# Reshaping an antibody Fv against a Saccharopolyspora 2'-5' RNA ligase family protein

Target sequence: MPEEGVTALVVPVPEVDPLLAAVAARFPDAVRPLPAHVTLLYPFVPVDDQVVADLAEVFAGRPPLRVEFAECRRAGGFAALLPDPADGLSALIGELRRRWPDVLPYGGRFGTEVDAHVTVALNTAEQVAEAVEREIVPRFAPIRAELREVWLLVFRGGWQVHRRFELTG

Starting Fv: VH: QVQLVESGAEVKKPGSSVKVSCKASGGTLNSFGLSWVRQAPGQGPEWMGGIINLRGTAKYAPKFQGRVTITADDFAGTVYMELSSLRSEDTAMYYCAKKDYGYQGEKEQVWGKGTTVTVSS VL: QSVLTQPPSVSAAPGQKVTISCSGSSSNIGLFSVSWYQQLPGTAPKLLIYDNSNRPSGIPDRFSGSKSGTSATLGITGLQTGDEADYYCGTIDLSLGNTWVFGGGTKLTVL

Computed backbone of the complex, before any changes:
């Protein structure tokens, strides 16, 4: 359970929401109560006006990203879709890391870099994640998406969108 | 509990190559989170490389870059480590080890029992 | 030679406490989570501590881990003869291309 006031930077991927709904229908404990998304950086820093202004600067002038989610990767009770191409999302992650070099993804548990992905099963039995990969993902993938915004989320009894940043070009 | 099994012990001449395999006992091995670690007699373990990113590409320790290749055969459920240009100092126990990724990171690891590679003239 | 430095050996009597240090730098312990491993004679290493201070299931709470700055410490209380083993720290090192490194190891003797 996240601590109150913790933040995250995510890119919503509504095109994957139907897949997550199908997973939730069969395996409700495998899906978080969040829309499909790519995490850019979590945990992030506490919200203040200067952080919001700095984020607006990071995302200014950046175009929407066209990606395809076809490949599924699974490990234990975790399954995720990978974006192709990944370079646009990797560039956003890289800029955030450059601007906040002391803010490591997942507190440094995975080093300084984590590949962009959309989680489709998490914190569940291995057999459930395998079923998602084998039986559910093929009903939806490949999924073409156009990624148009970044959300700054804040945890306050649940995840809330604090600010949206458009990728307009 | 998943158990990892490395291929059998090998004796090799200097300058040759060795290819060691890793499988899950009684089943298929998912290559994500799998690393190769070696340990020479009387020394600590050395991480050689692994498939530790979601893309499934291998990453290598600088000491072994250029001599080691780690690949996966998803159909066979097997991960391989090939070490080339063998020298006597490559004589060691070689382990595969796999991280069990649960919620947001590593919380368990499974190690094989290891296999010996001996390099002698 | 590892970038993570451990004392080569420590010893204590049954029932006592020991600590094992792991000294690194701002490019490893200062940035990344530390794990500890126990290696009993003739066996593979076994994960003892992950994420600086967490125990996998089955590891008794007399094993503890902590980190401060660029150093990490494994603590073992209530020493038993079965704790006689080699102990290794491990973490990621940024200067080695974000690859994993182990410490050189500490031999614990229980007298």
């Amino acid at each position: 359970m996240p601590e109150e006031g913790v933040t995250a930077l995510v890119v919503p991927v509504p095109e994957v929401d139907p897949l997550l709904a199908a997973v939730a229908a069969r395996f409700p404990d495998a899906v978080r109560p969040l829309p499909a998304h790519v995490t850019l950086l979590y945990p992030f820093v506490p919200v203040d006006d200067q952080v919001v202004a700095d984020l607006a600067e990071v995302f200014a002038g950046r175009p929407p990203l066209r990606v395809e989610f076809a490949e599924c990767r699974r490990a234990g009770g975790f399954a995720a879709l990978l974006p192709d191409p990944a370079d646009g999302l990797s560039a956003l992650i890289g800029e955030l890391r450059r601007r906040w070099p002391d803010v490591l993804p997942y507190g440094g548990r995975f080093g300084t870099e984590v590949d962009a992905h959309v989680t489709v099963a998490l914190n569940t039995a291995e057999q459930v994640a395998e079923a998602v990969e084998r039986e559910i993902v093929p009903r939806f993938a490949p999924i073409r998406a156009e990624l148009r915004e970044v959300w700054l989320l804040v945890f306050r009894g649940g995840w809330q969108v604090h600010r949206r940043f458009e990728l307009t070009g | 509990q998943v158990q990892l099994v490395e291929s059998g012990a090998e004796v090799k001449k200097p300058g040759s190559s060795v290819k060691v395999s890793c499988k899950a006992s009684g089943g298929t091995l998912n290559s994500f989170g799998l690393s190769w670690v070696r340990q020479a007699p009387g020394q600590g373990p050395e991480w050689m490389g692994g498939i530790i990113n979601l893309r499934g590409t291998a990453k290598y320790a600088p000491k072994f870059q250029g001599r080691v290749t780690i690949t996966a055969d998803d159909f066979a459920g097997t991960v391989y480590m090939e070490l080339s240009s063998l020298r006597s100092e490559d004589t060691a126990m070689y382990y595969c080890a796999k991280k069990d990724y649960g919620y947001q990171g590593e919380k368990e690891q499974v190690w094989g029992k290891g296999t010996t590679v001996t390099v002698s003239s | 030679q590892s970038v993570l430095t451990q004392p080569p050996s420590v010893s204590a009597a049954p029932g006592q406490k020991v600590t094992i240090s792991c000294s690194g730098s701002s490019s490893n312990i200062g940035l990344f989570s530390v794990s500890w491993y126990q290696q009993l004679p003739g066996t593979a290493p076994k994960l003892l501590i992950y994420d600086n201070s967490n125990r996998p299931s089955g590891i008794p709470d007399r094993f503890s881990g902590s980190k401060s700055g660029t150093s990490a410490t494994l603590g073992i209380t209530g020493l038993q003869t079965g704790d006689e083993a080699d102990y290794y720290c491990g973490t990621i090192d940024l200067s080695l291309g974000n690859t994993w490194v182990f410490g050189g190891g500490t031999k614990l003797t229980v007298l």

The site combines target strand residues, including R73, A75 and F78, with loops bearing L82, L104, G107 to E113, D115 and N123. Initially, the heavy chain covers the strands and D115, while the light chain faces L104 and R109 to T112.

All structures and outcomes here come from computation, not from experiment. Numbering is sequential along each chain, not by an antibody scheme. Residues without a chain label are the target's.

## Heavy-chain R55H

Does the heavy-chain R55H variant show enhanced predicted affinity over the starting design? No, diminished. In CDR-H2, the arginine packs against target L82 and hydrogen-bonds to D115 and the P83 backbone. Histidine may be too short to do likewise, but the variant cannot be placed reliably.

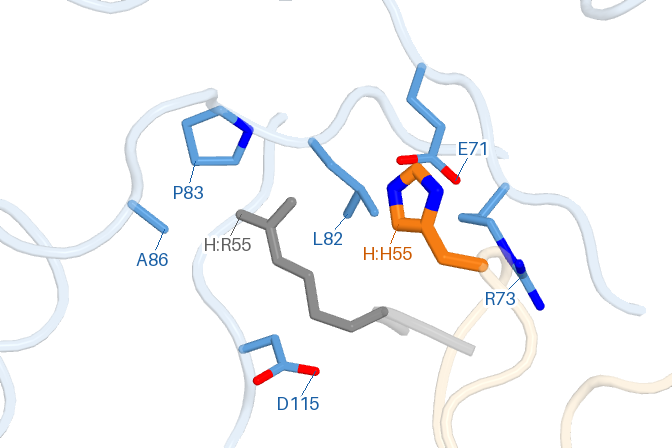
Heavy-chain R55H overlaid on the earlier pose near target L82, P83 and D115, with the old side chain gray, the new one orange and target residues blue. These views use one predicted model apiece and draw its polar contacts as dashes; the description keeps to bonds found in a majority of the models.

## Heavy-chain Y101F and light-chain N98D

Relative to the running best, is the variant with heavy-chain Y101F and light-chain N98D a tighter or a looser predicted binder? Tighter, and both replacements are kept. In CDR-H3, the ring loses its hydroxyl and still rests on target F110. In CDR-L3, aspartate preserves asparagine's hydrogen bond to T112, adding packing and a bond to its backbone. Either replacement could be responsible.

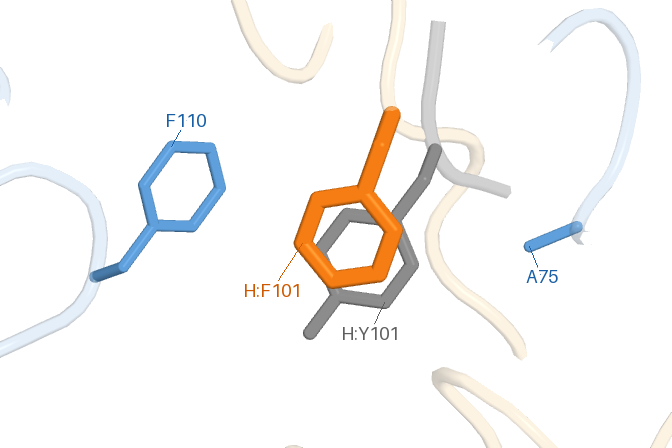
Heavy-chain Y101F with target A75 and F110.

## Heavy-chain G105Q

With heavy-chain G105Q, is modelled binding tightened or loosened? Greatly loosened, by the look of it. This CDR-H3 glycine only grazes target R109, and the variant has no dependable pose. Perhaps the loop needs glycine's flexibility or small size.

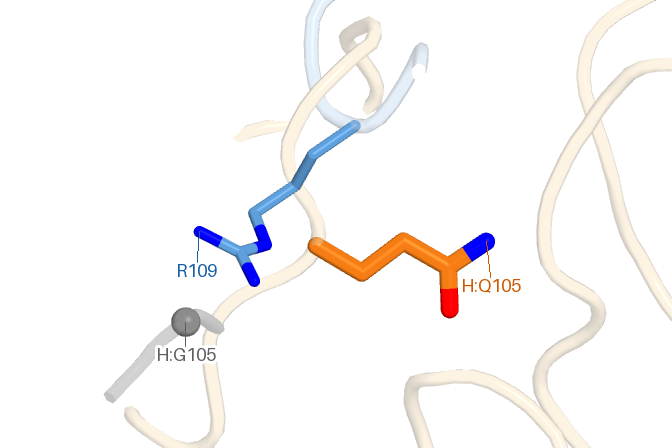
Heavy-chain G105Q overlaid on the earlier pose near target R109.

## Light-chain I92W

Is the target expected to be bound less tightly after light-chain I92W? Yes, much less tightly. The CDR-L3 isoleucine lies against target G111, while the tryptophan variant finds no convincing placement. The large indole may lack room in these surroundings.

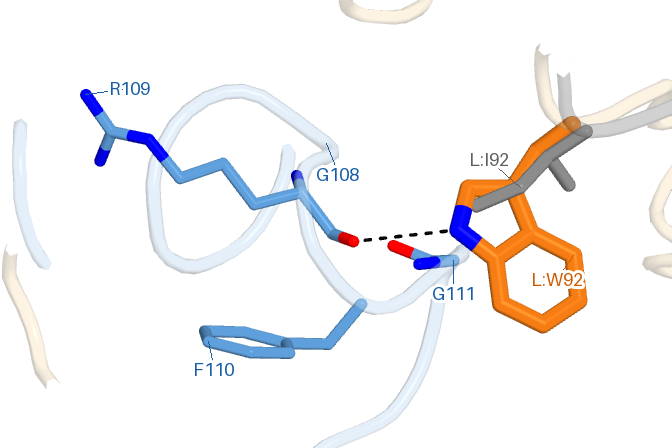
Light-chain I92W with target R109, F110 and G111.

## Heavy-chain F32L and light-chain F32T

Does the variant with heavy-chain F32L and light-chain F32T show enhanced predicted affinity? Yes, and it becomes the running best. In CDR-H1, leucine meets target R73 where phenylalanine covered A75 and F78. In CDR-L1, threonine merely brushes G108, whereas the ring spanned L104, G108, G111 and T112.

Heavy-chain F101 shifts from F110 to A75, light-chain L94 reaches L104 and G111, and light-chain D51 loses its salt bridge to R109. Removing bulk may let the loops settle better, though neither replacement is tested alone.

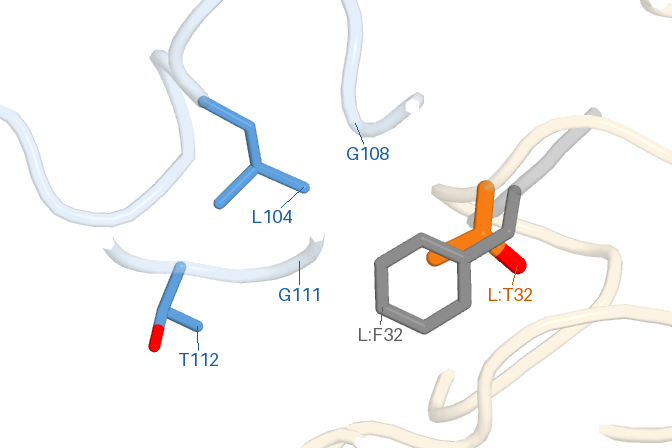
Light-chain F32T with target L104, G108, G111 and T112.

## Light-chain D98N

Relative to the running best, is the light-chain D98N variant a tighter or a looser binder? Neither; predicted affinity is about level, and aspartate stays. Asparagine still hydrogen-bonds to target T112 but gives up its backbone and the G111 contact. The negative charge thus seems dispensable, hinting that heavy-chain Y101F drove the earlier gain, although the background has since changed.

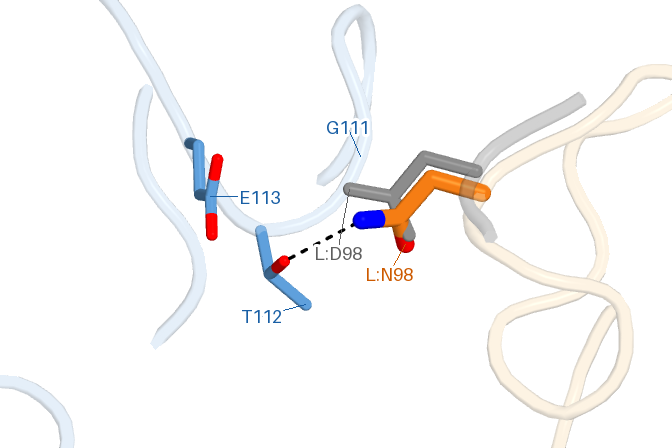
Light-chain D98N with target G111, T112 and E113.

## Light-chain I92W alongside heavy-chain L32 and light-chain T32

With light-chain I92W in this background, is modelled binding tightened or loosened? Tightened, it appears, and tryptophan is adopted. It retains isoleucine's packing on target F110 and G111 and adds a hydrogen bond to the R109 backbone, which an indole NH can donate.

Only the two position 32 replacements separate this variant from the earlier I92W variant. Light-chain F32 also occupied G111, so shrinking it plausibly makes room.

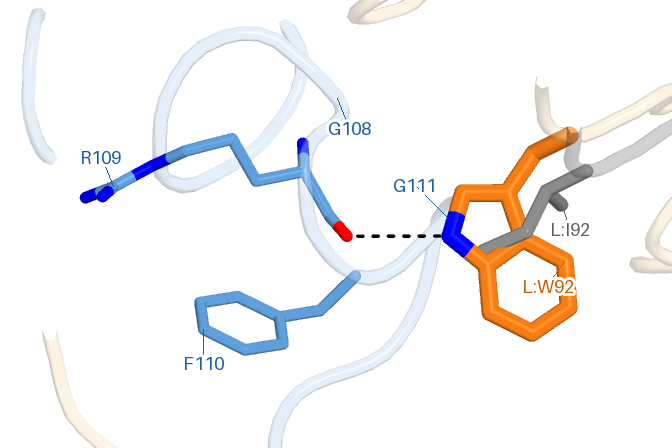
Light-chain I92W with target G108, R109, F110 and G111.

## Heavy-chain L54E and light-chain D51Q

Is the target expected to be bound less tightly after heavy-chain L54E and light-chain D51Q? Yes, far less tightly, with no trustworthy pose. The CDR-H2 leucine nestles among target F78, L82, D115 and H117, a largely nonpolar spot where a carboxylate should be costly. In CDR-L2, glutamine removes the negative charge beside R109. Either could account for the loss.

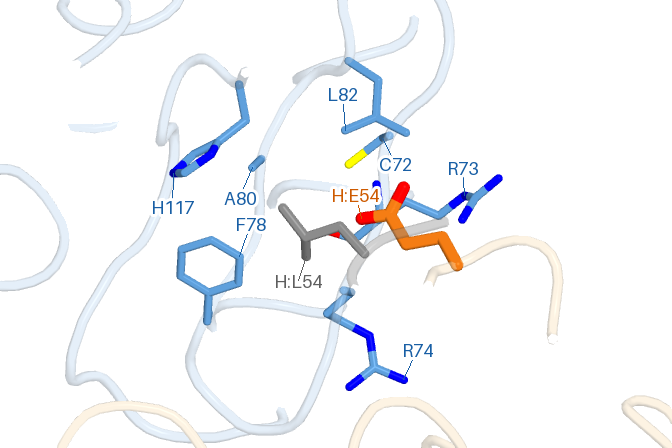
Heavy-chain L54E overlaid on the earlier pose near target F78, L82 and H117.

## Heavy-chain G56Y and light-chain L94N

Does the variant with heavy-chain G56Y and light-chain L94N show enhanced predicted affinity? No, diminished. In CDR-H2, tyrosine packs against target R73, which glycine hardly reached. In CDR-L3, asparagine gains a hydrogen bond to T112 but loses leucine's contact with L104. Heavy-chain L54 also leaves F78, and heavy-chain R55 loses its backbone bond to R73, so disturbing CDR-H2 may outweigh the new contacts.

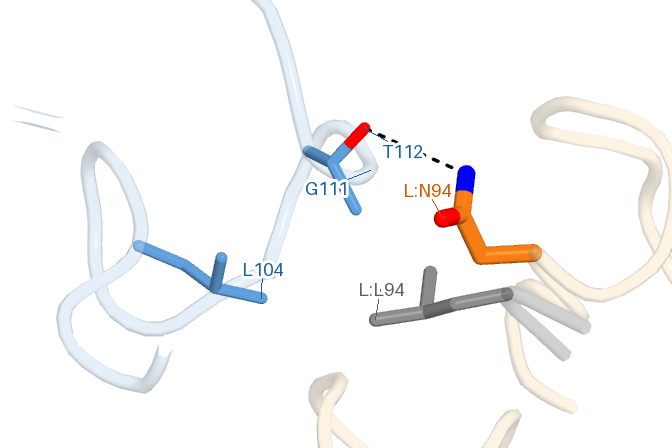
Light-chain L94N with target L104, G111 and T112.

## Light-chain S33V

Relative to the running best, is the light-chain S33V variant a tighter or a looser predicted binder? Tighter, so valine is retained. Both residues lie against target R109 from CDR-L1, but valine offers more nonpolar surface for the arginine's aliphatic stem. Light-chain D51 regains its salt bridge, suggesting that valine helps position R109.

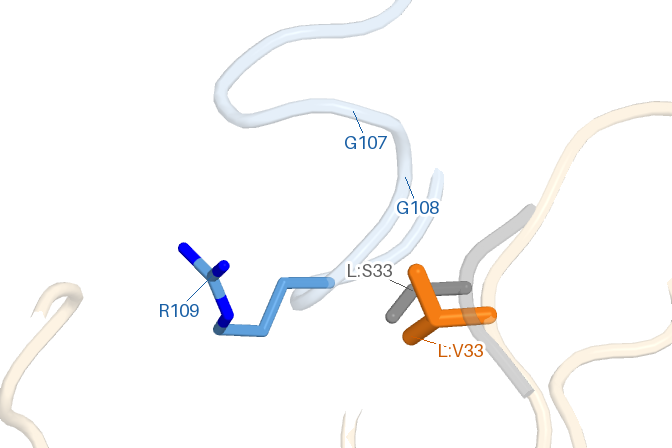
Light-chain S33V with target G107, G108 and R109.

## Heavy-chain N53R and light-chain L94I

With heavy-chain N53R and light-chain L94I, is modelled binding tightened or loosened? Tightened, by the look of it, and both carry forward. In CDR-H2, asparagine only skims target D115, whereas arginine packs against E113. Its charge should suit this acidic stretch, though no salt bridge appears. Isoleucine keeps the T112 contact and cedes L104 to light-chain L31. The replacements' separate contributions are unknown.

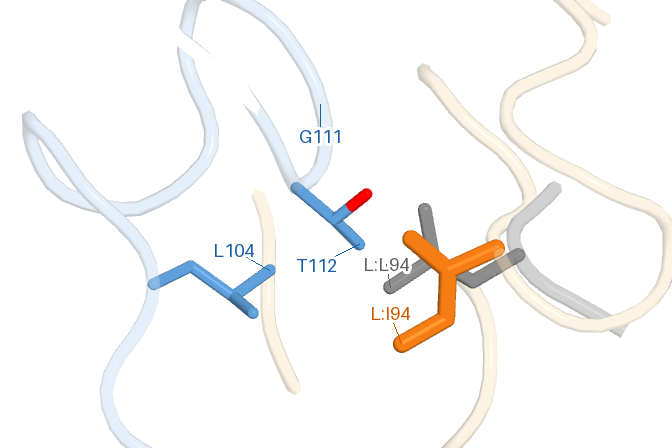
Light-chain L94I with target L104, G111 and T112.

## Heavy-chain Q104E

Is the target expected to be bound less tightly after heavy-chain Q104E? No, about equally tightly, and glutamine remains. This CDR-H3 position trades packing on target N123 for contact with L122 and a salt bridge to R32. The cost of stripping water from the charges may cancel their attraction.

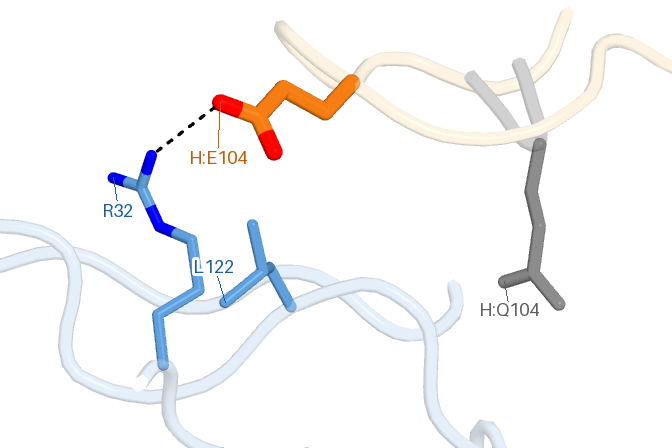
Heavy-chain Q104E near target R32 and L122, with the old binder overlaid on the new pose.

## Heavy-chain G56V and light-chain V33F

Does the variant with heavy-chain G56V and light-chain V33F show enhanced predicted affinity? No, sharply diminished. Heavy-chain V56, like glycine, scarcely meets target R73. The phenylalanine adds G107 to the R109 contact, but light-chain L31 and T32 lose L104 and G108, and heavy-chain L54 loses R73. The ring may crowd CDR-L1, or CDR-H2 may need its glycine.

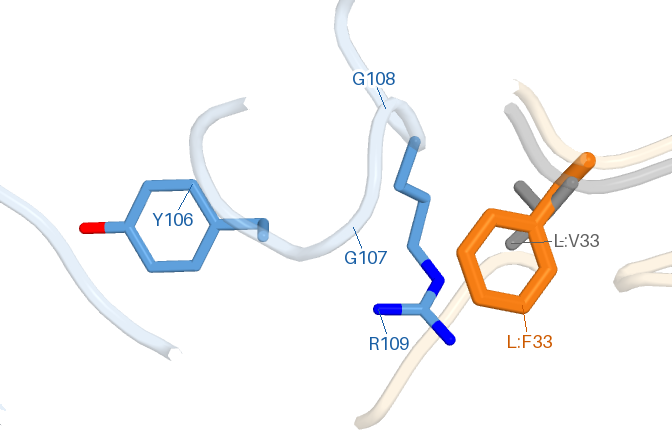
Light-chain V33F with target G107, G108 and R109.

## Heavy-chain D100S and G102Q

Relative to the running best, is the variant with heavy-chain D100S and G102Q a tighter or a looser binder? Neither; predicted affinity roughly matches, and neither is kept. Serine drops aspartate's faint contact with target A75 and G76. Glutamine grazes F110, as glycine did, and also N123. Both CDR-H3 positions appear peripheral.

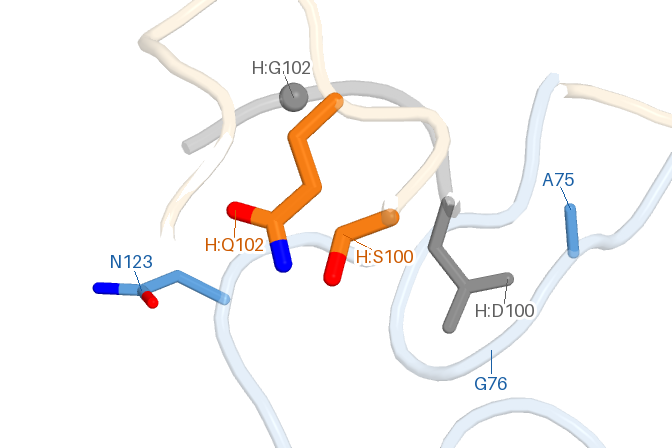
Heavy-chain D100S and G102Q with target A75, G76 and N123.

## Light-chain T32G and D98A

With light-chain T32G and D98A, is modelled binding tightened or loosened? Greatly loosened, it seems. Glycine gives up threonine's packing on target G108, and alanine touches T112 without aspartate's hydrogen bonds. Light-chain W92 also loses F110 and its bond to the R109 backbone. Together, the replacements probably strip too much support from this loop.

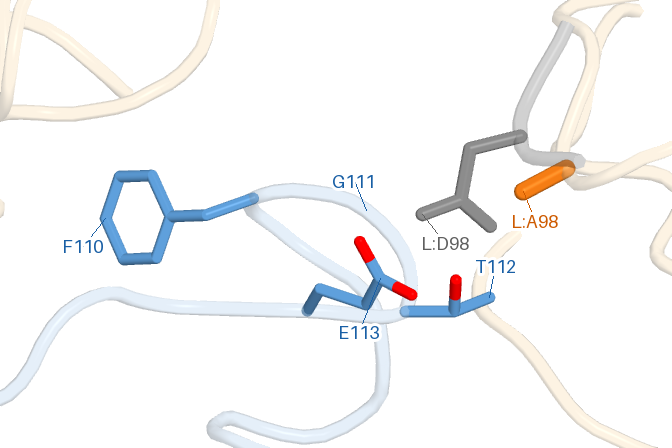
Light-chain D98A with target F110, G111 and T112.

## Heavy-chain L32I and light-chain V33W

Is the target expected to be bound less tightly after heavy-chain L32I and light-chain V33W? Yes, less tightly. Isoleucine adds target R73 to leucine's A75 contact. Tryptophan spreads from R109 over G107 and G108 and hydrogen-bonds to the Y106 and G107 backbone, while light-chain D51 stops packing on R109. The added contacts do not explain the decline, though crowding around R109 might.

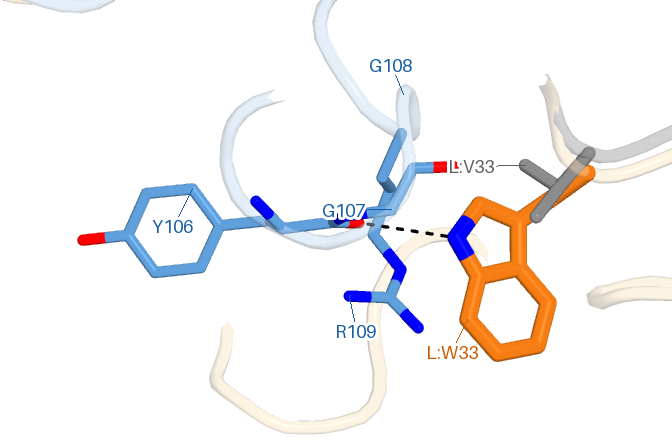
Light-chain V33W with target Y106, G107, G108 and R109.

## Heavy-chain L32I

Does heavy-chain L32I alone enhance predicted affinity over the running best? No, it is comparable, and leucine stays. Isoleucine again reaches target R73 as well as A75, so either aliphatic shape seems acceptable. That points to light-chain V33W as the likely cause of the preceding loss.

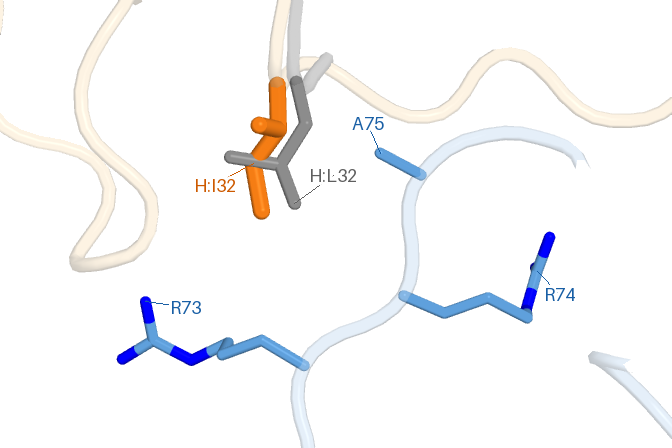
Heavy-chain L32I with target R73, R74 and A75.

## The resulting design

The overall best carries heavy-chain F32L, N53R and Y101F with light-chain F32T, S33V, I92W, L94I and N98D. It is predicted to bind far more tightly than the start, with a confidently modelled interface.

Final Fv: VH: QVQLVESGAEVKKPGSSVKVSCKASGGTLNSLGLSWVRQAPGQGPEWMGGIIRLRGTAKYAPKFQGRVTITADDFAGTVYMELSSLRSEDTAMYYCAKKDFGYQGEKEQVWGKGTTVTVSS VL: QSVLTQPPSVSAAPGQKVTISCSGSSSNIGLTVVSWYQQLPGTAPKLLIYDNSNRPSGIPDRFSGSKSGTSATLGITGLQTGDEADYYCGTWDISLGDTWVFGGGTKLTVL

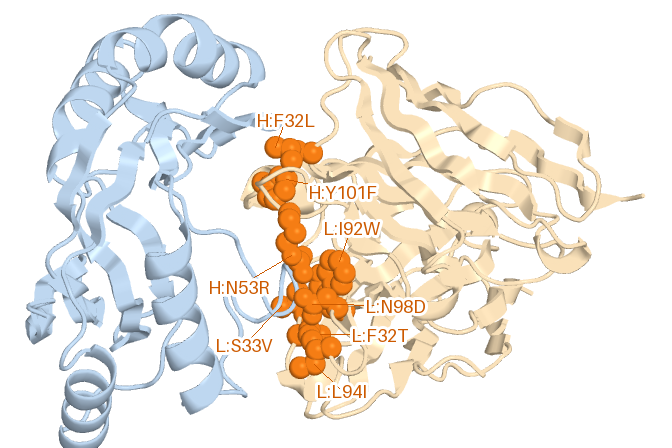
The final complex, with the target pale blue, the binder pale orange and side chains that differ from the start as orange spheres.

## What this target wants from a binder

On the heavy chain, the predictions favor nonpolar L54 against target F78 and L82, long R55 reaching P83 and D115, and flexible G105. The best design also places a medium aliphatic residue at heavy-chain 32 and phenylalanine at heavy-chain 101 over A75, with heavy-chain R53 beside E113, although each arrives in a paired change.

On the light chain, they favor compact V33 and acidic D51 around target R109, and W92 against F110 and G111, apparently provided that light-chain 32 is small, as threonine is. Light-chain I94 and a hydrogen-bonding aspartate or asparagine at light-chain 98 suit T112.

They disfavor histidine at heavy-chain 55 and glutamine at heavy-chain 105. Evidence from paired replacements also cautions against aromatics at light-chain 33, a charge at heavy-chain 54, replacing heavy-chain G56, and trimming light-chain 32 and 98 together. An extra salt bridge or broader contact does not by itself ensure tighter predicted binding.